Researcher: The target is an Amphi-Trp domain-containing protein from Pseudonocardiaceae, or possibly one domain of it: MTEQEFAMLVHEVAHEEAPRLFAIVEEYGEQESVRVAGYGVAFEDRAEVSSVEGGFHLSSQSAENARTLFELSSRSAGTRRAHVVWLDGAGSGVAG

The starting binder is this nanobody, numbered sequentially along the chain: EVQLVESGGGLVQAGGSLRLSCAASGRTSSIFQMGWFRQAPGKERTFVARIIPDFDATYYADSVKGRFTISRDNAKNTVYLQMNSLKPEDTAIYYCAADLTFSEDLEFAYWGQGTQVTVSS

Modelled complex:
């Protein structure tokens, strides 16, 4: 196997095993404002989330479980709902 | 009414490991989450790690992620903090804390008396 072939294999393995990228967005009021609370990656059996403001990392079984926990933790601060927003491919947007 | 008792603190060299334990007693069936906080001399108490068993979820402060592991022994109502790759900046009094809810009070309701961890260079 050449170095070039091995480099391609490294790339292929990374793409085959890639998790899905997502954000947790907290909604305040009745559709008054939103804030990104965290960014994470979802594997088939777990999700790993880094908080934007809180300086913490959350490990849970899924993006939905992470969403629920963010919603619960921020309710007293005025969060009405938290949302999972999937970002895999979303940031490529319009060409240019 | 929940009582928390920490143990396992001590003196350890940088790069070493230590395991803290927190035993809960009293109305332990009401506990929603448990965790660890620490306070260095002259500084405010800061979050280290917590566990929410019903969600099989763990949280870690960024400063300890990858080095510390929180775990729970359901049979003993005991939470552990395994601390690896210790650094002098980890020197602090470590407090166990427990809370009966997550959403209403973001602050933990019950606290232990703390255990000293000292990491020497």
């Amino acid at each position: 196997m050449t170095e070039q072939e091995f480099a391609m294999l490294v790339h292929e393995v990374a793409h085959e095993e890639a998790p899905r990228l997502f954000a947790i967005v907290e909604e305040y009021g009745e559709q008054e404002s939103v804030r990104v609370a965290g960014y994470g990656v979802a594997f088939e059996d777990r999700a790993e989330v880094s908080s934007v403001e809180g300086g913490f990392h959350l490990s849970s079984q899924s993006a939905e479980n992470a969403r629920t926990l963010f919603e619960l933790s921020s309710r007293s601060a005025g969060t009405r709902r938290a949302h999972v927003v999937w970002l895999d491919g979303a940031g490529s947007g319009v060409a240019g | 009414e929940v009582q928390l008792v920490e143990s396992g603190g001590g003196l350890v060299q940088a790069g070493g490991s230590l395991r803290l334990s927190c035993a809960a007693s009293g109305r332990t069936s009401s506990i929603f989450q448990m965790g660890w906080f620490r306070q260095a001399p002259g500084k405010e108490r800061t979050f280290v790690a917590r566990i929410i068993p019903d969600f099989d979820a763990t949280y870690y402060a960024d400063s300890v992620k990858g080095r510390f592991t929180i775990s729970r022994d359901n049979a003993k109502n005991t939470v552990y903090l395994q601390m690896n790759s210790l650094k002098p900046e980890d020197t602090a009094i470590y407090y166990c804390a427990a809370d009966l809810t997550f959403s209403e009070d973001l602050e933990f309701a019950y606290w232990g008396q703390g255990t000293q961890v000292t990491v020497s260079s």

Modeller: All structures and binding effects here are computed, and it would take experiments to confirm them.

Researcher: What does Ile52Leu do in the binder's CDR2?

Modeller: Predicted binding is weaker, so the starting design remains the incumbent. The mutation keeps the side chain's size and hydrophobicity and moves its branch point away from the backbone. Neither version has a reliable placement on the target, so there are no contacts to explain the difference.

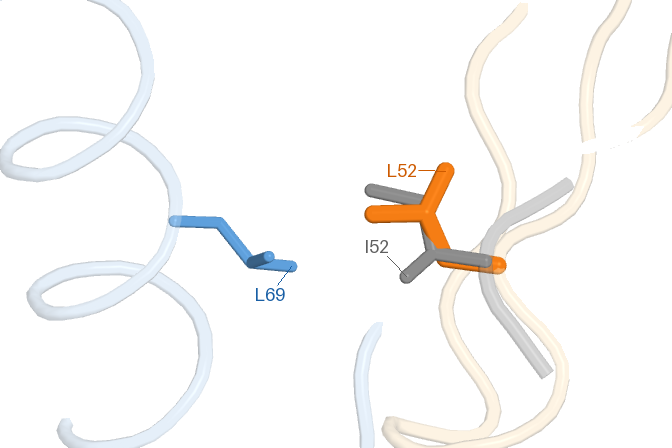
Ile52Leu near target Leu69, with the old side chain in gray, the new one in orange and target residues in blue. Throughout, dashed lines are the polar contacts of just the one model drawn; the text follows the consensus of the predictions, so the two can differ.

Researcher: And Tyr59Leu, in the same loop?

Modeller: The modelled interface is about as good as before, and Tyr59 stays. This mutant does take up a defined position, with Leu59 against Phe56 and Leu58 on a target strand, a hydrophobic patch that suits leucine chemically. The starting design's position is too uncertain for a comparison with tyrosine's contacts.

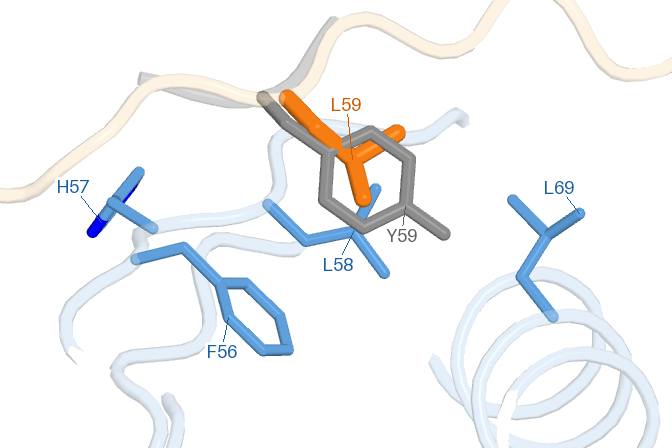
Tyr59Leu with target Phe56, His57, Leu58 and Leu69.

Researcher: What happens with Phe102Leu in CDR3?

Modeller: It is expected to be a much stronger binder, and it becomes the incumbent. Where the starting design has no dependable binding mode, this mutant settles with Leu102 against Leu69, Leu72 and Ser73 of a target helix. A plausible reading is that a compact, flexible aliphatic side chain fits among those leucines more easily than a rigid aromatic ring.

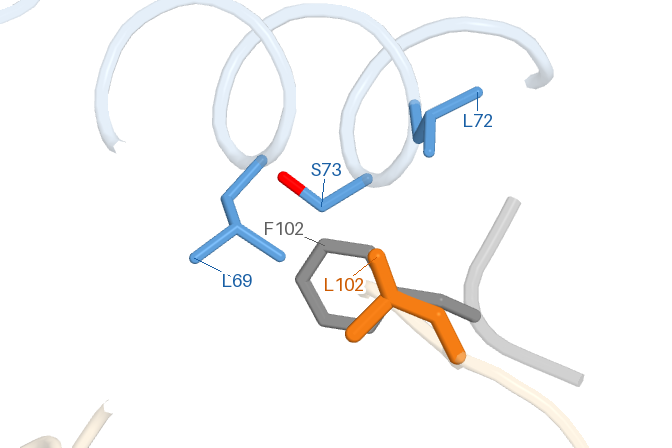
Phe102Leu with target Leu69, Leu72 and Ser73.

Researcher: How does Tyr59Phe compare with that incumbent?

Modeller: Predicted binding is far weaker, and the mutation is dropped. The binder's Tyr59 rests on target Phe56 and Leu58. Phe59 keeps both partners and also reaches Leu69, so the contacts don't account for the loss. Only the hydroxyl is removed, which suggests that it matters in this binding mode, although no hydrogen bond to the target shows why. Leucine lacked it too, but was compared with a design that had no settled position to lose.

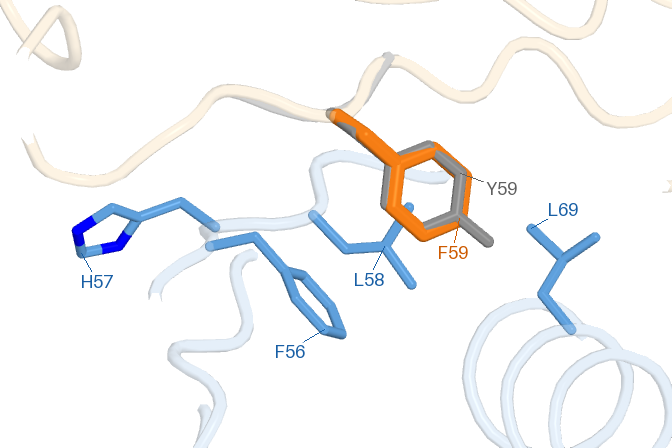
Tyr59Phe with target Phe56, His57, Leu58 and Leu69.

Researcher: What about Gln33Ser in CDR1?

Modeller: The modelled interface improves, and Ser33 joins Leu102 in the incumbent. Neither glutamine nor serine makes a lasting contact with the target, so any effect is presumably indirect. A shorter polar side chain might leave the neighbouring binder loops more room to arrange themselves.

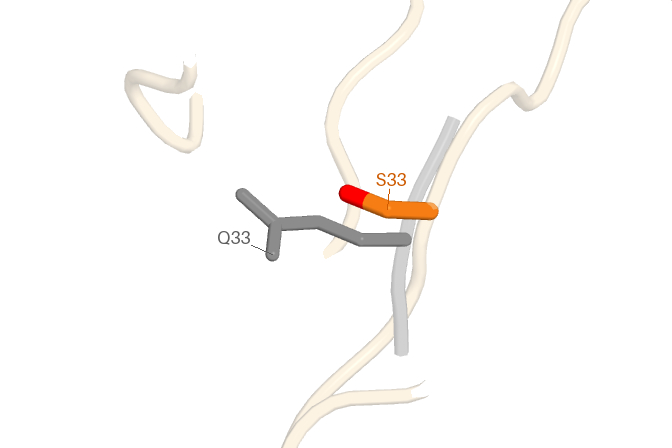
Gln33Ser, with no target residue close enough to be drawn.

Researcher: Does Asp105Gly in CDR3 change anything?

Modeller: Predicted binding is essentially unchanged, so Asp105 is kept. The aspartate only grazes target Ser76, and glycine brushes Ser73 and Ser76 just as lightly. Removing the whole side chain and its charge makes little difference, which suggests that this position lies at the rim of the interface.

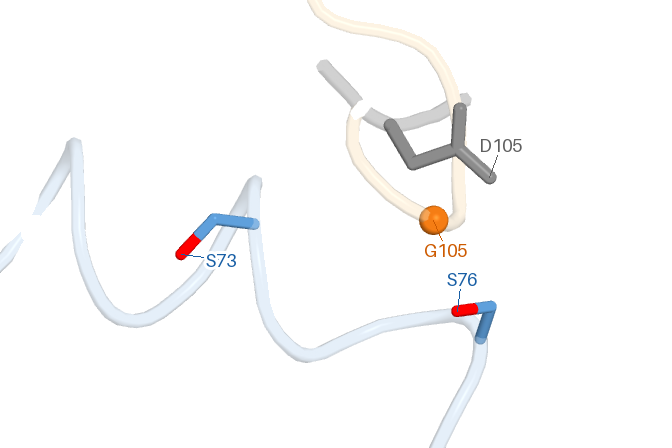
Asp105Gly with target Ser73 and Ser76, the old binder laid onto the new pose.

Researcher: How does Glu104Pro/Leu106Pro/Phe108Trp fare, all within CDR3?

Modeller: This mutant is expected to be a much weaker binder, and none of it is retained. In the incumbent, Glu104 lightly touches target Leu72 and Arg75, while Leu106 and Phe108 have no persistent partners on the target. The mutant can no longer be placed with confidence. Proline restricts the backbone and removes an amide hydrogen, so the pair could distort the loop that presents Leu102, but the three mutations can't be judged separately.

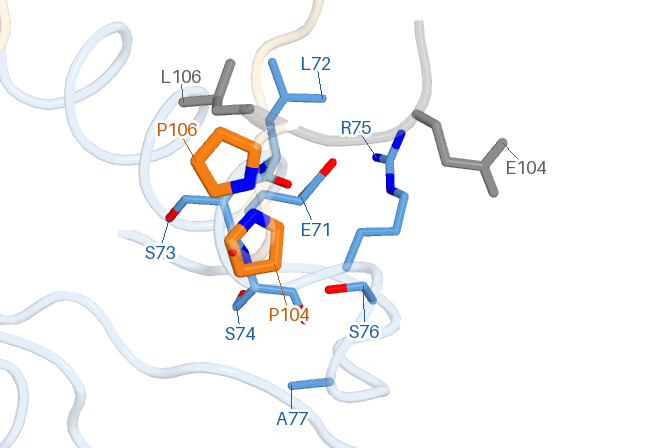
Glu104Pro and Leu106Pro with the target stretch from Glu71 to Ala77, the mutant laid onto the earlier design's pose.

Researcher: And Glu104Pro/Asp105Gly/Leu106Gly?

Modeller: The modelled interface deteriorates, so the incumbent stands. Pro104 leans against target Arg75, which glutamate only skimmed. Position 105 still just reaches Ser76, and position 106 stays out of regular contact. Asp105Gly alone was neutral, which points toward the other mutations or the combination. A proline followed by two glycines may alter the loop's preferred shape, and the closer contact with Arg75 brings no net gain.

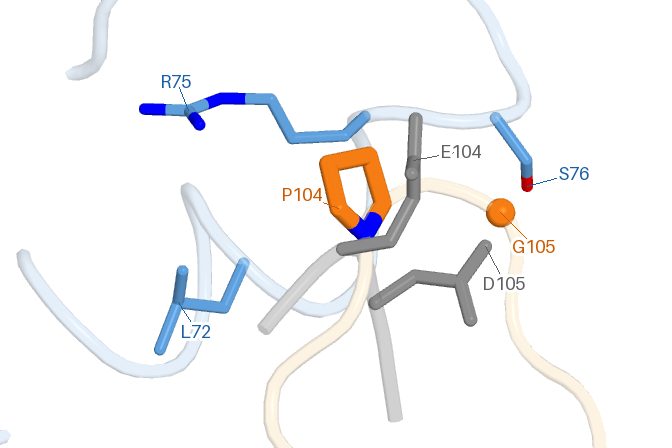
Glu104Pro and Asp105Gly with target Leu72, Arg75 and Ser76.

Researcher: What does Phe55Gln do in CDR2?

Modeller: Predicted binding becomes much weaker, and Phe55 stays. Its ring lies across Asn65, Thr68 and Leu69, on the same target helix that Leu102 meets. With glutamine, the binder has no well-defined position. A flexible polar amide probably can't replace the broad nonpolar face that covers the threonine and leucine.

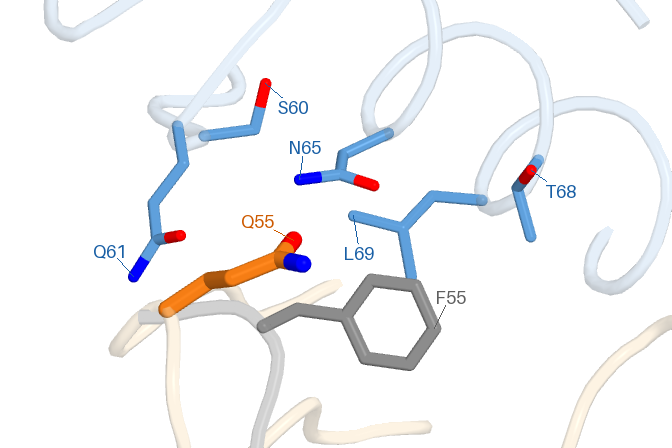
Phe55Gln with target Ser60, Gln61, Asn65, Thr68 and Leu69.

Researcher: How about Tyr59Asn?

Modeller: The modelled interface deteriorates sharply, and the mutation is discarded. Tyrosine covers target Phe56 and Leu58, whereas the asparagine mutant has no trustworthy placement. Asparagine is short and polar, a poor match for that hydrophobic patch. Taken with the phenylalanine result, this suggests that neither a polar group nor a ring alone stands in for tyrosine in this binding mode.

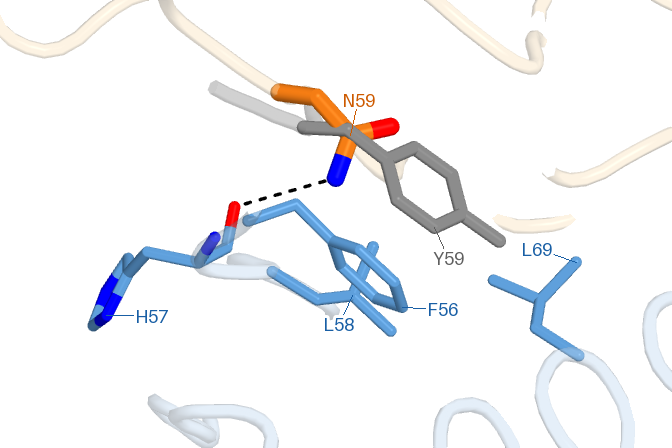
Tyr59Asn with target Phe56, His57, Leu58 and Leu69.

Researcher: What is the effect of Glu107Thr in CDR3?

Modeller: It is expected to be a weaker binder, so Glu107 remains. Neither residue engages the target consistently, which leaves the contacts with nothing to say about the cause. Losing a negative charge or adding a branch next to the backbone could affect the loop, but that is conjecture.

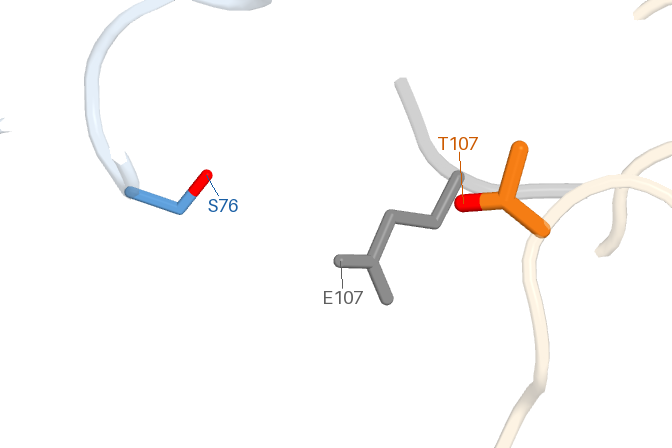
Glu107Thr with target Ser76.

Researcher: And Glu104Gln, earlier in that loop?

Modeller: Predicted binding holds about level, and the incumbent keeps Glu104. Glutamate is only in marginal contact with target Leu72 and Arg75, while glutamine sits more firmly against Arg75. The two are nearly the same shape and differ mainly in charge, so the negative charge seems to contribute little, even with an arginine nearby.

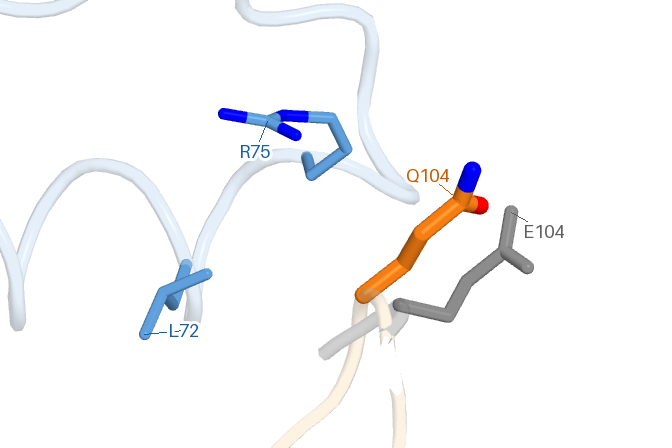
Glu104Gln with target Leu72 and Arg75.

Researcher: What comes of Asp56Leu in CDR2?

Modeller: The modelled interface neither improves nor deteriorates appreciably, so Asp56 is retained. The aspartate forms a salt bridge and a backbone hydrogen bond with target Arg46, and it rests against Gln61 in a target loop. Leucine keeps only the Gln61 contact. The link to Arg46 therefore appears dispensable, perhaps because a salt bridge near solvent gains little over leaving both charges hydrated.

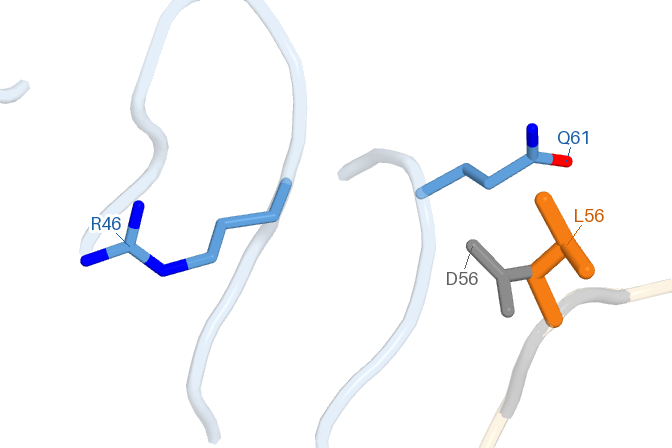
Asp56Leu with target Arg46 and Gln61.

Researcher: What about Phe55Met/Ala57Ile/Tyr59Trp, together in CDR2?

Modeller: Predicted binding is far weaker, and the incumbent is unchanged. Before the mutations, Phe55 covers target Asn65, Thr68 and Leu69, Ala57 sits against Ser60, and Tyr59 meets Phe56 and Leu58. Afterwards the binder's position is uncertain. All the replacements are hydrophobic, so shape seems to matter as well. Methionine gives up a flat ring, while isoleucine and tryptophan add bulk along the target strand. Any of them could be responsible.

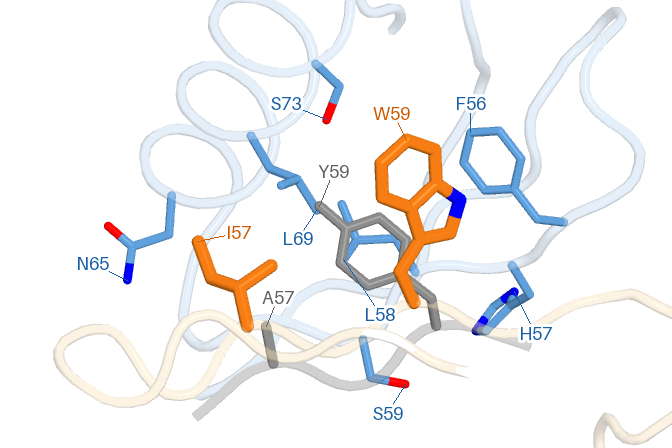
Ala57Ile and Tyr59Trp with target Phe56, His57, Leu58, Ser59, Asn65, Leu69 and Ser73.

Researcher: How does Ile52Val/Leu100Glu/Phe108Trp do, across CDR2 and CDR3?

Modeller: This mutant is expected to be a stronger binder, and all three mutations enter the incumbent. Val52 grazes target Leu69 just as isoleucine did, and positions 100 and 108 have no stable target contact before or after. The contacts at these sites don't explain the gain, which may come from how the binder supports its own loops. No single mutation can take the credit. Phe108Trp was also in the mutant with two prolines, which shows how little a combination says about one member.

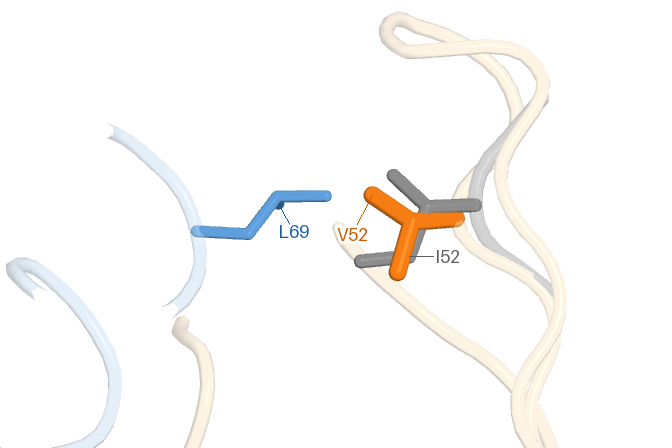
Ile52Val with target Leu69.

Researcher: What does Phe32Tyr do in CDR1?

Modeller: The modelled interface deteriorates, so Phe32 stays. Both rings make only glancing contact with target Leu72, and no change in contacts accounts for the result. The added hydroxyl may be awkward in nonpolar surroundings, where it would shed water without finding a partner.

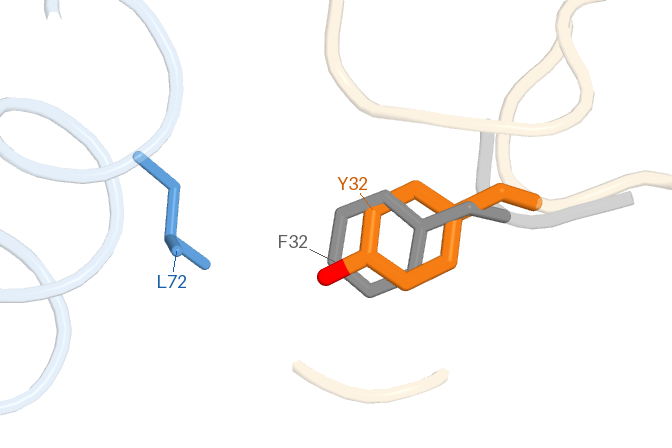
Phe32Tyr with target Leu72.

Researcher: And Thr58Arg/Leu102Tyr/Glu104Arg, in CDR2 and CDR3?

Modeller: Predicted binding is weaker, and the mutant is set aside. Arg58 keeps threonine's backbone hydrogen bond with target Ser59, and Tyr102 meets Leu69, Leu72 and Ser73 as leucine does. Glu104, in the current incumbent, simply rests on Ser73. Arg104 reaches much further, forming a salt bridge with target Glu26, lying against Phe56, Phe70 and Ser73, and hydrogen bonding to the Phe70 backbone, Ser73 and Ser74.

More contacts need not make a better design. Burying arginine has a desolvation cost, and a ring at 102 would echo the less favorable starting phenylalanine. Both are possible explanations, but none of these mutations is isolated here.

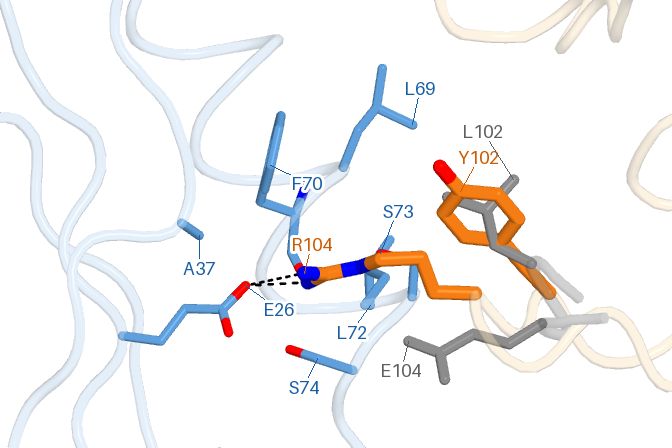
Glu104Arg and Leu102Tyr with target Glu26, Ala37, Leu69, Phe70, Leu72, Ser73 and Ser74.

Researcher: What happens with Phe32Leu/Phe55Ile/Asp56Pro, in CDR1 and CDR2?

Modeller: It is expected to be a much weaker binder, and the incumbent stays. There, Phe32 skims target Leu72, Phe55 lies over Asn65, Thr68 and Leu69, and Asp56 touches Gln61. The mutant has no reliable binding mode. Losing the ring at 55 is a reasonable suspect, since every mutant without it fares poorly, but proline could also reshape CDR2, and Leu32 may contribute.

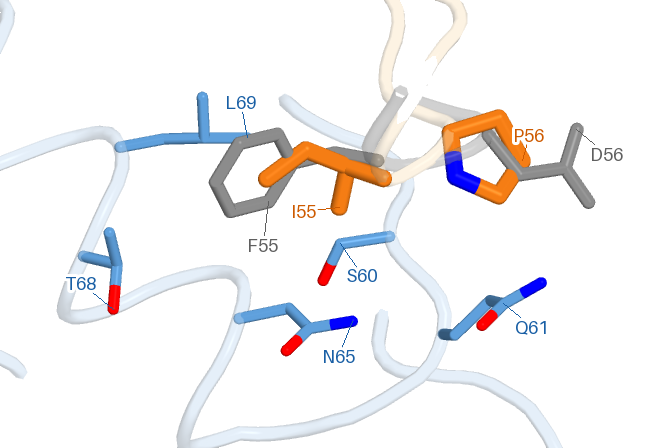
Phe55Ile and Asp56Pro with target Ser60, Gln61, Asn65, Thr68 and Leu69.

Researcher: Which design is best overall?

Modeller: The one carrying Gln33Ser/Ile52Val/Leu100Glu/Phe102Leu/Phe108Trp. Its predicted binding is far stronger than the starting design's, and its interface is modelled with confidence. Its sequence is: EVQLVESGGGLVQAGGSLRLSCAASGRTSSIFSMGWFRQAPGKERTFVARIVPDFDATYYADSVKGRFTISRDNAKNTVYLQMNSLKPEDTAIYYCAADETLSEDLEWAYWGQGTQVTVSS

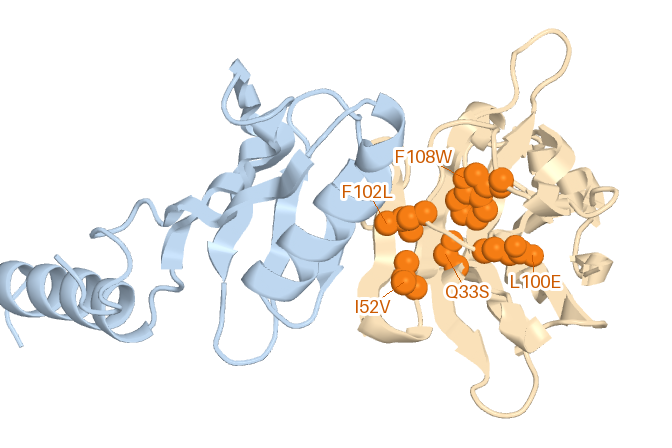
The whole final complex, with the target in pale blue, the binder in pale orange and the side chains that differ from the start as orange spheres.

Researcher: So what does this target want from a binder?

Modeller: The predictions favor a binder that pairs with the target's strand and covers the neighbouring helix. Along the strand, binder Thr58 and Tyr60 make backbone hydrogen bonds with target Ser59 and His57, and binder Asp62 makes one with Gly55 in the adjoining loop. Binder Lys65 rests against target His57, so the framework takes part alongside CDR2. The small Ala57 fits against target Ser60, though it was never varied alone.

The favored side chains are a phenylalanine at binder position 55 over target Asn65, Thr68 and Leu69, a tyrosine at 59 over Phe56 and Leu58, and a compact aliphatic leucine at 102 against Leu69, Leu72 and Ser73. Binder positions 56, 104 and 105 each tolerate losing their negative charge. Away from the main contacts, the predictions favor Ser33, Phe32, Glu107 and the combination of Val52, Glu100 and Trp108.

They argue against small or flexible polar replacements at 55 and 59, removing the hydroxyl of Tyr59, and a ring at 102. Combinations that put proline into the binding loops or add bulk along the strand also fare poorly, and extra contacts alone are no reason to expect stronger binding.